# Substitutions in an antibody Fv modelled against a FixG immunoglobulin-like domain protein

A lone tyrosine supplied the only aromatic side chain at the target site, a surface built largely from β-strands and bearing several arginines. The target was a FixG C-terminal immunoglobulin-like domain-containing protein from Erythrobacteraceae, and the binder was an antibody Fv. Binding was never measured: every structure and outcome described here was a computational prediction.

Target sequence: MAVGLGPLEKSGTTASERKGLYLTLRNPYPGAHRFRAFVEEGSGIAAERVTILPSVSTIAPGANRRILVVVDGLVPGEEVRFRLCAERIEERRVSVHARVCSKLGVRRLRSAR

Starting Fv: VH: QVQLQESGAGLVKPSETLSLTCGVAGGSISGQLWSWIRQPPGKGLEWIGEIYGPDITNYNPSLKSRVTISVDTSKSQFSLKLSSVTAADTAVYYCARESNTESAFNYFQYWGQGTLVTVSS VL: DIQMTQSPSILSASVGDRVTITCRASQSSSAIVAWYQQKPGKAPTLVIYDTSNLASGVPSRFSGTESGTEFTLTISSLQPDDFATYYCQQANMESWTFGQGTKLEIK

Binder residues carry the prefix H: (heavy chain) or L: (light chain), and target residues carry none. Numbering runs sequentially along each chain. Each step was made from, and compared with, the incumbent, meaning the best design up to that point.

In the starting model, H:Glu50 hydrogen-bonded to the target's tyrosine, Tyr22, and formed a salt bridge with Arg66. Nearby, H:Tyr52 covered a hydrophobic patch made of Leu53, Leu68 and Val70.

Step 1. H:Gly53Asp, in CDR-H2, was predicted to be harmless but no real help. The glycine had only grazed Arg18, and the aspartate did the same, forming no salt bridge despite its complementary charge. Elsewhere, H:Phe105 gained packing against Pro54. The starting design remained the incumbent.

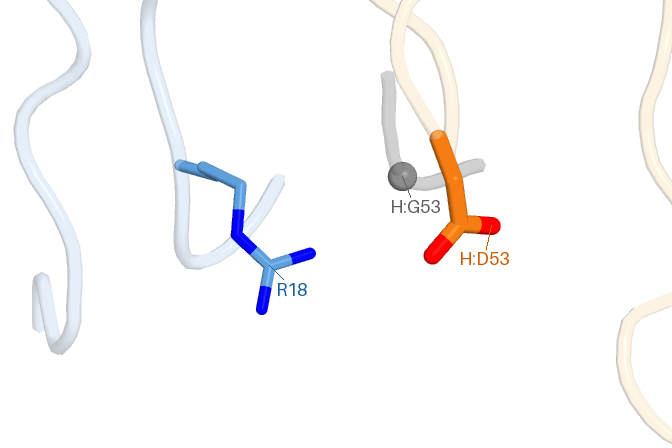
H:Gly53Asp beside Arg18, with the old side chain in gray, the new one in orange and the target in blue. Throughout, dashed lines are the polar contacts of just the one model drawn; the description keeps to bonds found in a majority of the models.

Step 2. H:Tyr52Asp, in CDR-H2, was predicted to diminish binding severely. The tyrosine had rested on Leu53, Leu68 and Val70, whereas the variant could not be placed reliably on the target. A small, charged side chain would cover little of this patch and be costly to remove from water, which probably explained the loss.

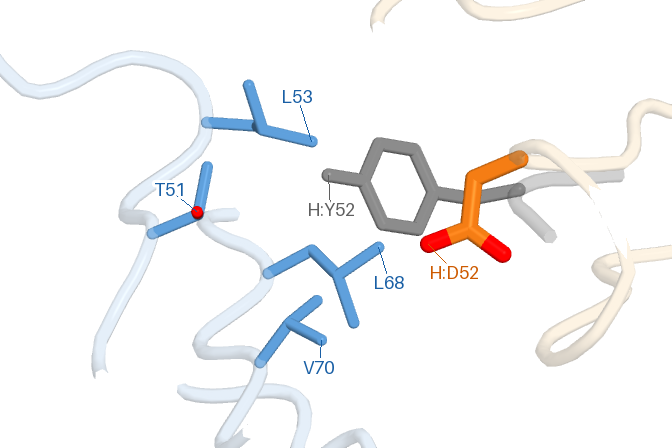
H:Tyr52Asp with target residues Thr51, Leu53, Leu68 and Val70.

Step 3. H:Glu50Leu/H:Tyr52Leu/L:Ile32His gave a far poorer predicted binder. In the incumbent, H:Glu50 engaged Tyr22 and Arg66, H:Tyr52 covered the hydrophobic patch, and L:Ile32 of CDR-L1 lay against Thr58. No dependable complex emerged for the variant. Leucine could supply neither the glutamate's polar bonds nor the tyrosine's broad ring, but the effects of the three substitutions could not be separated.

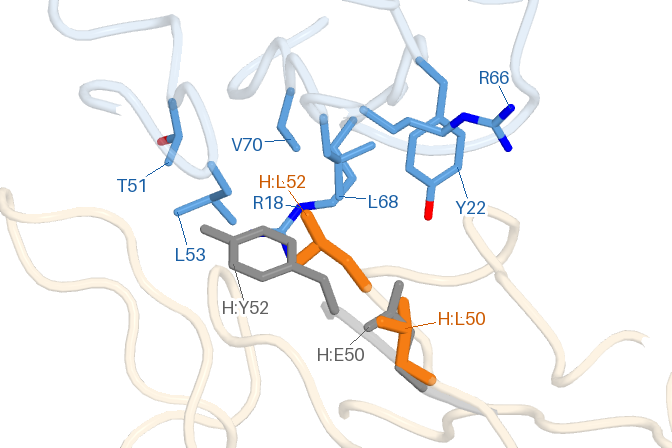
H:Glu50Leu and H:Tyr52Leu among target residues including Tyr22, Leu53, Arg66, Leu68 and Val70.

Step 4. H:Asn100Val, in CDR-H3, was predicted to boost binding. The asparagine had scarcely reached Leu53, while the valine packed against both Leu53 and Pro54. This nonpolar contact plausibly outweighed the accompanying loss of packing between L:Trp96 and Arg66. The variant became the incumbent.

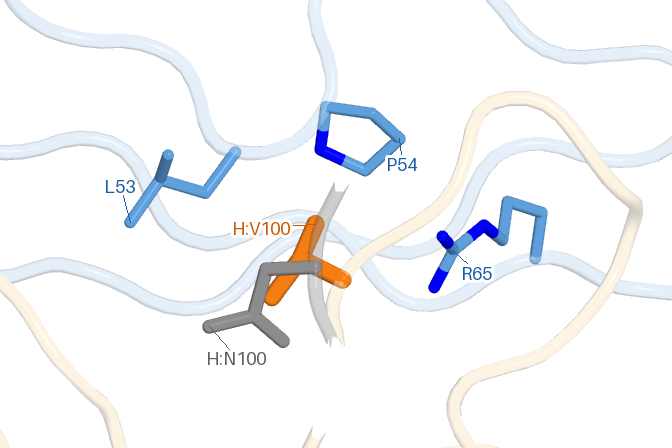
H:Asn100Val with Leu53, Pro54 and Arg65 of the target.

Step 5. With H:Gly53Pro/H:Ile56Leu/H:Asn106Ser, the modelled interface deteriorated sharply. H:Ile56 had lain across Arg18, Lys19, Gly20, Leu68 and Val70, and H:Asn106 of CDR-H3 had hydrogen-bonded to Arg65. The variant's position was too uncertain for new contacts to be assigned. Although H:Gly53 made little contact itself, a rigid proline there may have distorted CDR-H2. The reshaped side chain at H:56 or the removal of the asparagine could equally have contributed.

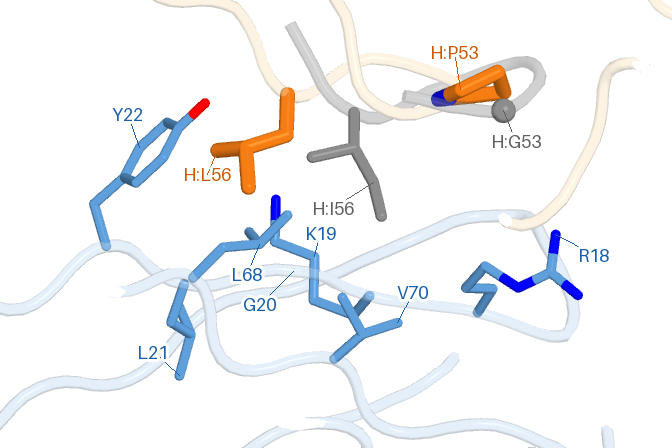
H:Gly53Pro and H:Ile56Leu with the target stretch from Arg18 to Tyr22, plus Leu68 and Val70.

Step 6. The CDR-L3 variant L:Met93Asp was predicted to bind worse. The methionine had packed against Thr24, but the shorter, charged aspartate kept no lasting contact. CDR-H3 also lost two hydrogen bonds, one from the H:Thr101 backbone to Arg65 and one between the backbones of H:Glu102 and Thr58. The methionine thus appeared to help seat more than its own loop.

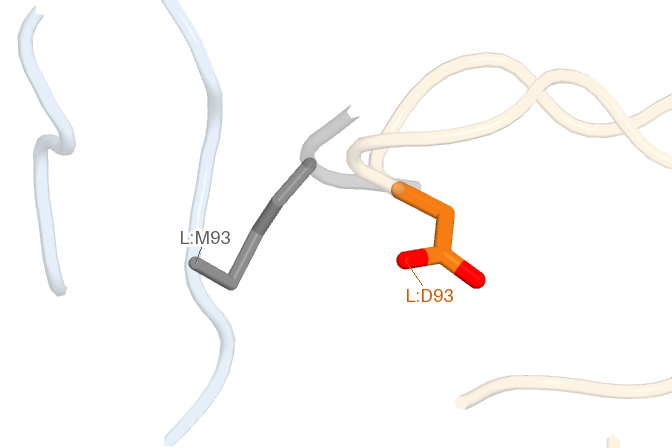
L:Met93Asp, with no target residue near enough to be drawn.

Step 7. H:Thr101Tyr, in CDR-H3, was predicted to be harmful. The threonine's backbone had hydrogen-bonded to Arg65, whereas the tyrosine merely brushed Pro54. Its neighbor H:Glu102 also lost its main-chain bond to Thr58. The bulky ring probably shifted a stretch of loop that bound through its backbone.

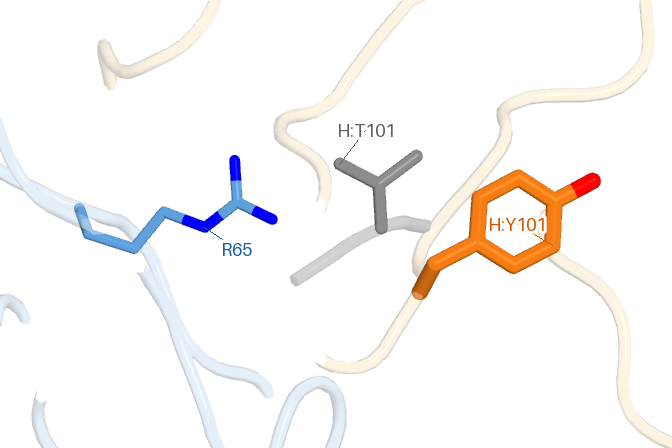
H:Thr101Tyr shown with target Arg65.

Step 8. H:Leu33Asn/H:Asp55Ser/H:Ile56Pro was predicted to bind far worse. H:Leu33 of CDR-H1 had been only marginally in contact with Arg66 and Leu68, but in CDR-H2, H:Asp55 had hydrogen-bonded to Ser16 and H:Ile56 had packed broadly. The variant yielded no trustworthy binding geometry. Removing an acid near Arg18 and constraining the loop with proline were both plausible causes, though neither was tested alone.

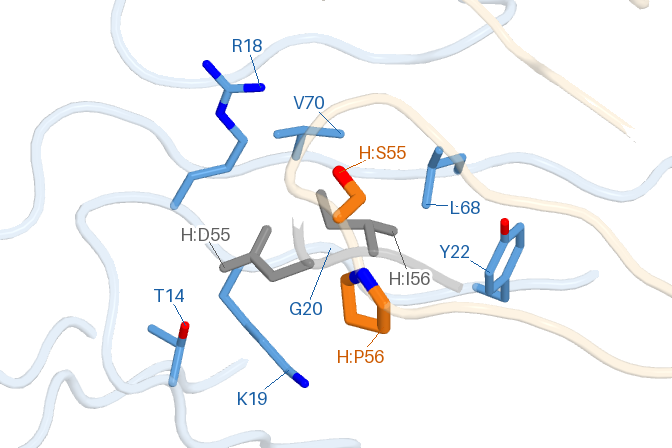
H:Asp55Ser and H:Ile56Pro with target residues including Arg18, Gly20, Leu68 and Val70.

Step 9. Predicted binding was greatly diminished by H:Tyr52Ile/H:Thr101Val/H:Phe105Glu. These substitutions removed the ring covering the hydrophobic patch and altered two CDR-H3 residues at Arg65, which H:Thr101 had bonded through its backbone and H:Phe105 had lightly touched. The variant could not be positioned with confidence. As in steps 2 and 3, a large loss accompanied replacement of H:Tyr52, although here the other substitutions may have shared responsibility.

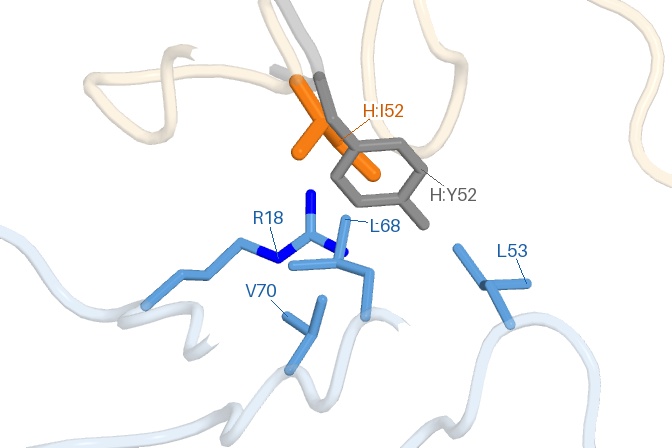
H:Tyr52Ile with Arg18, Leu53, Leu68 and Val70 of the target.

Step 10. H:Ile56Val, in CDR-H2, produced a better predicted binder. Of the isoleucine's contacts with Arg18, Lys19, Gly20, Leu68 and Val70, the valine kept only that with Arg18, and the H:Thr101 backbone bond to Arg65 was also lost. The contacts therefore did not explain the gain. Possibly a smaller side chain that was still β-branched let the loop settle more easily. The new incumbent carried H:Ile56Val/H:Asn100Val.

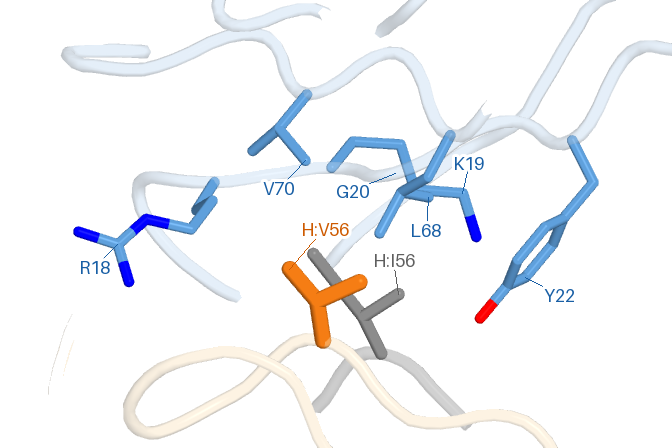
H:Ile56Val with target residues Arg18, Lys19, Gly20, Tyr22, Leu68 and Val70.

Step 11. H:Asp55Ser/H:Asn58Tyr/L:Ser30Asp was predicted to be very harmful. In the incumbent, H:Asp55 bonded to Ser16 and formed a salt bridge with Arg18, while H:Asn58 lay against Tyr22. L:Ser30 of CDR-L1 fitted against Gly62 and Ala63, hydrogen-bonding to Gly62 and Asn64. No reliable arrangement was found for the variant. Loss of the salt bridge, crowding at Tyr22 or a charge pressed against the target backbone could each have been responsible.

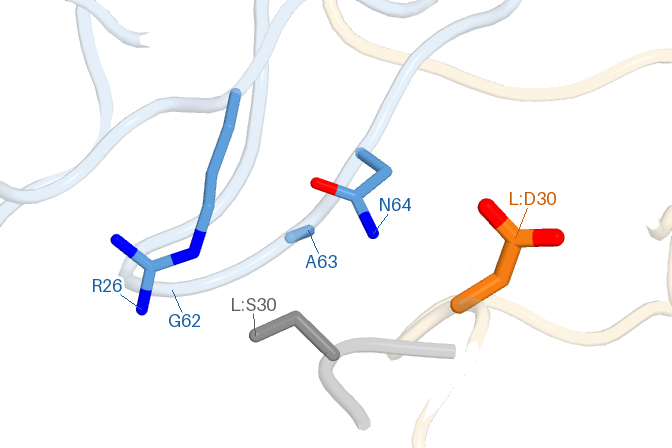
L:Ser30Asp with target Arg26, Gly62, Ala63 and Asn64.

Step 12. The modelled interface deteriorated with L:Asp50Ile, in CDR-L2. The aspartate had formed a salt bridge with Arg65, and the isoleucine found no stable partner. Packing between H:Pro54 and Arg18 was lost as well. The simplest reading was that a hydrocarbon side chain could not replace the charge pairing.

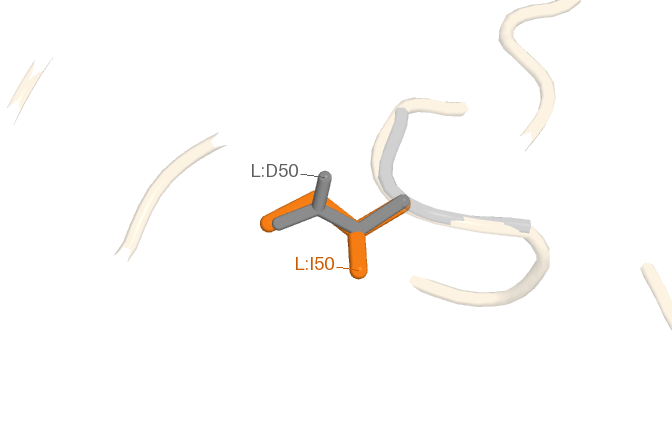
The L:Asp50Ile substitution, with no target residue within drawing distance.

Step 13. L:Glu94Asp, in CDR-L3, gave a poorer predicted binder. The glutamate had formed a salt bridge with Lys10 and packed against Tyr22, and the aspartate maintained neither contact. Because the charge was unchanged, the loss most likely reflected reach, aspartate being one methylene shorter.

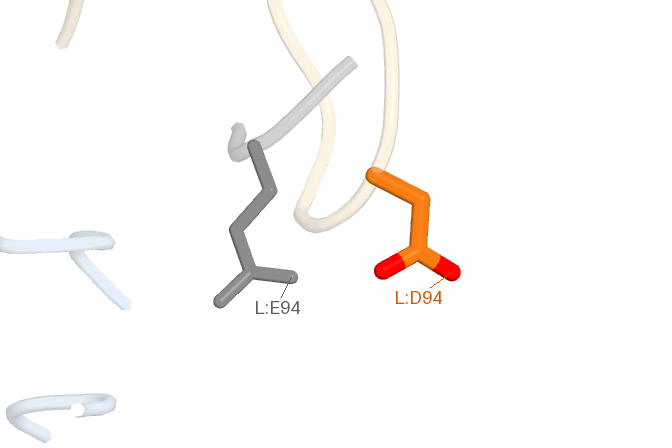
L:Glu94Asp, with no target residue close enough to appear.

Step 14. H:Val100Asn/H:Phe105Tyr/L:Trp96Phe was predicted to bind far better. In CDR-H3, the restored asparagine traded the valine's packing on Leu53 for a hydrogen bond to Arg65, and H:Tyr105 packed against that same arginine, which the phenylalanine had only skimmed. In CDR-L3, L:Phe96 lay against Arg66 as the tryptophan had in the incumbent, and L:Met93 gained packing with Pro7 and Tyr22. Fuller engagement of Arg65 and a closer fit of CDR-L3 were likely contributors, but no single substitution could be credited. Since valine had been preferred in step 4, the asparagine either benefited from its new surroundings or was carried by the other two changes. This variant became the incumbent.

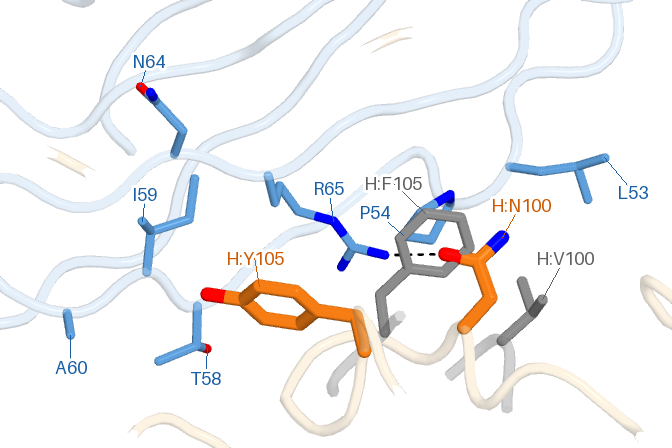
H:Val100Asn and H:Phe105Tyr with target residues including Leu53, Pro54, Thr58 and Arg65.

Step 15. H:Glu102His, in CDR-H3, was predicted to diminish binding. The glutamate had formed a salt bridge with Arg34, packed along Val56, Ser57 and Thr58, and hydrogen-bonded to Thr58 through both backbone and side chain. The histidine made only glancing contact with that strand. Lacking a negative charge to pair with Arg34, it probably held the loop less firmly in place.

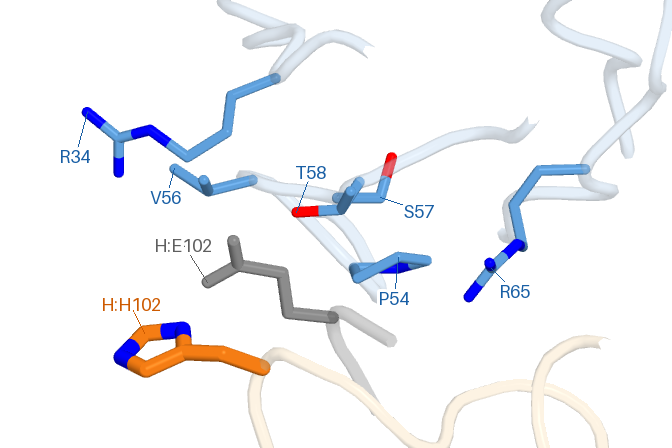
H:Glu102His with target residues including Arg34, Val56, Ser57 and Thr58.

Step 16. H:Pro54Trp/H:Glu102Ser/L:Met93Trp made a much poorer predicted binder. In CDR-H2, H:Trp54 packed against Arg18 as the proline had. H:Ser102 kept the main-chain bond to Thr58 but none of the glutamate's other contacts. L:Trp93 touched Gly6, Pro7 and Thr24, giving up the methionine's packing on Tyr22 and its backbone bond to Arg66. Step 15 suggested that losing the glutamate accounted for part of the decline, while the tryptophans' share was unresolved. The incumbent was retained.

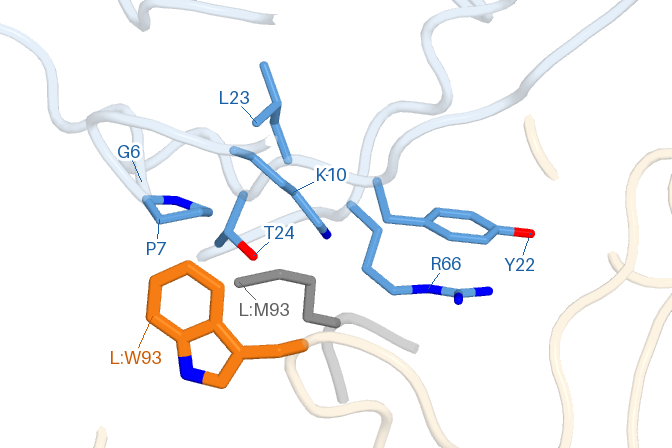
L:Met93Trp with target residues including Gly6, Pro7, Tyr22, Thr24 and Arg66.

The best design overall was that of step 14, which was predicted to bind far better than the starting Fv. With H:100 returned to asparagine, it differed from the start by H:Ile56Val/H:Phe105Tyr/L:Trp96Phe, and its interface was modelled with confidence.

Final Fv: VH: QVQLQESGAGLVKPSETLSLTCGVAGGSISGQLWSWIRQPPGKGLEWIGEIYGPDVTNYNPSLKSRVTISVDTSKSQFSLKLSSVTAADTAVYYCARESNTESAYNYFQYWGQGTLVTVSS VL: DIQMTQSPSILSASVGDRVTITCRASQSSSAIVAWYQQKPGKAPTLVIYDTSNLASGVPSRFSGTESGTEFTLTISSLQPDDFATYYCQQANMESFTFGQGTKLEIK

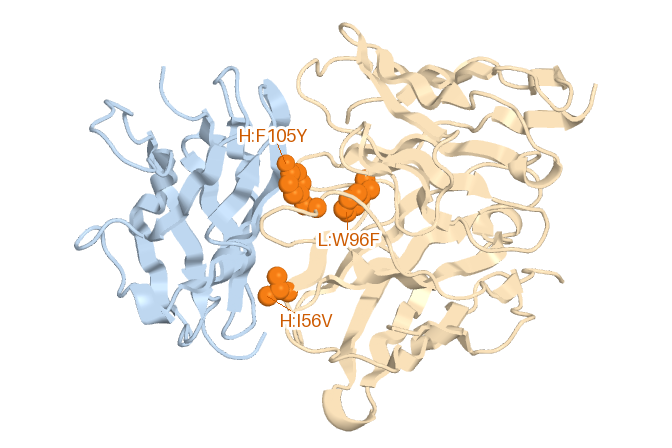
The whole final complex, with the target in pale blue, the binder in pale orange and side chains that differ from the start as orange spheres.

Taken together, the predictions favored a binder that met this target's basic residues with well-placed acids. Single substitutions supported H:Glu102 opposite Arg34, L:Glu94 opposite Lys10, and L:Asp50, which paired with Arg65 in an intermediate design though not in the final model. That model also paired H:Asp55 with Arg18, and H:Glu50 and H:Glu98 with Arg66, but these acids were not tested individually.

For packing, the predictions favored tyrosine at H:52 over Leu53, Leu68 and Val70, a compact valine at H:56, and a flexible, nonpolar methionine at L:93 beside Pro7 and Tyr22. H:Asn100, H:Tyr105 and L:Phe96 were favored as a set, placing an amide and two aromatic rings against Arg65 and Arg66. The predictions disfavored aspartate at H:52 or L:93, shortening or removing the salt-bridging acids, and a bulky ring at H:101, where CDR-H3 bound through its backbone. New prolines in CDR-H2 and tryptophans at H:54 and L:93 also fared poorly, but were seen only alongside other substitutions.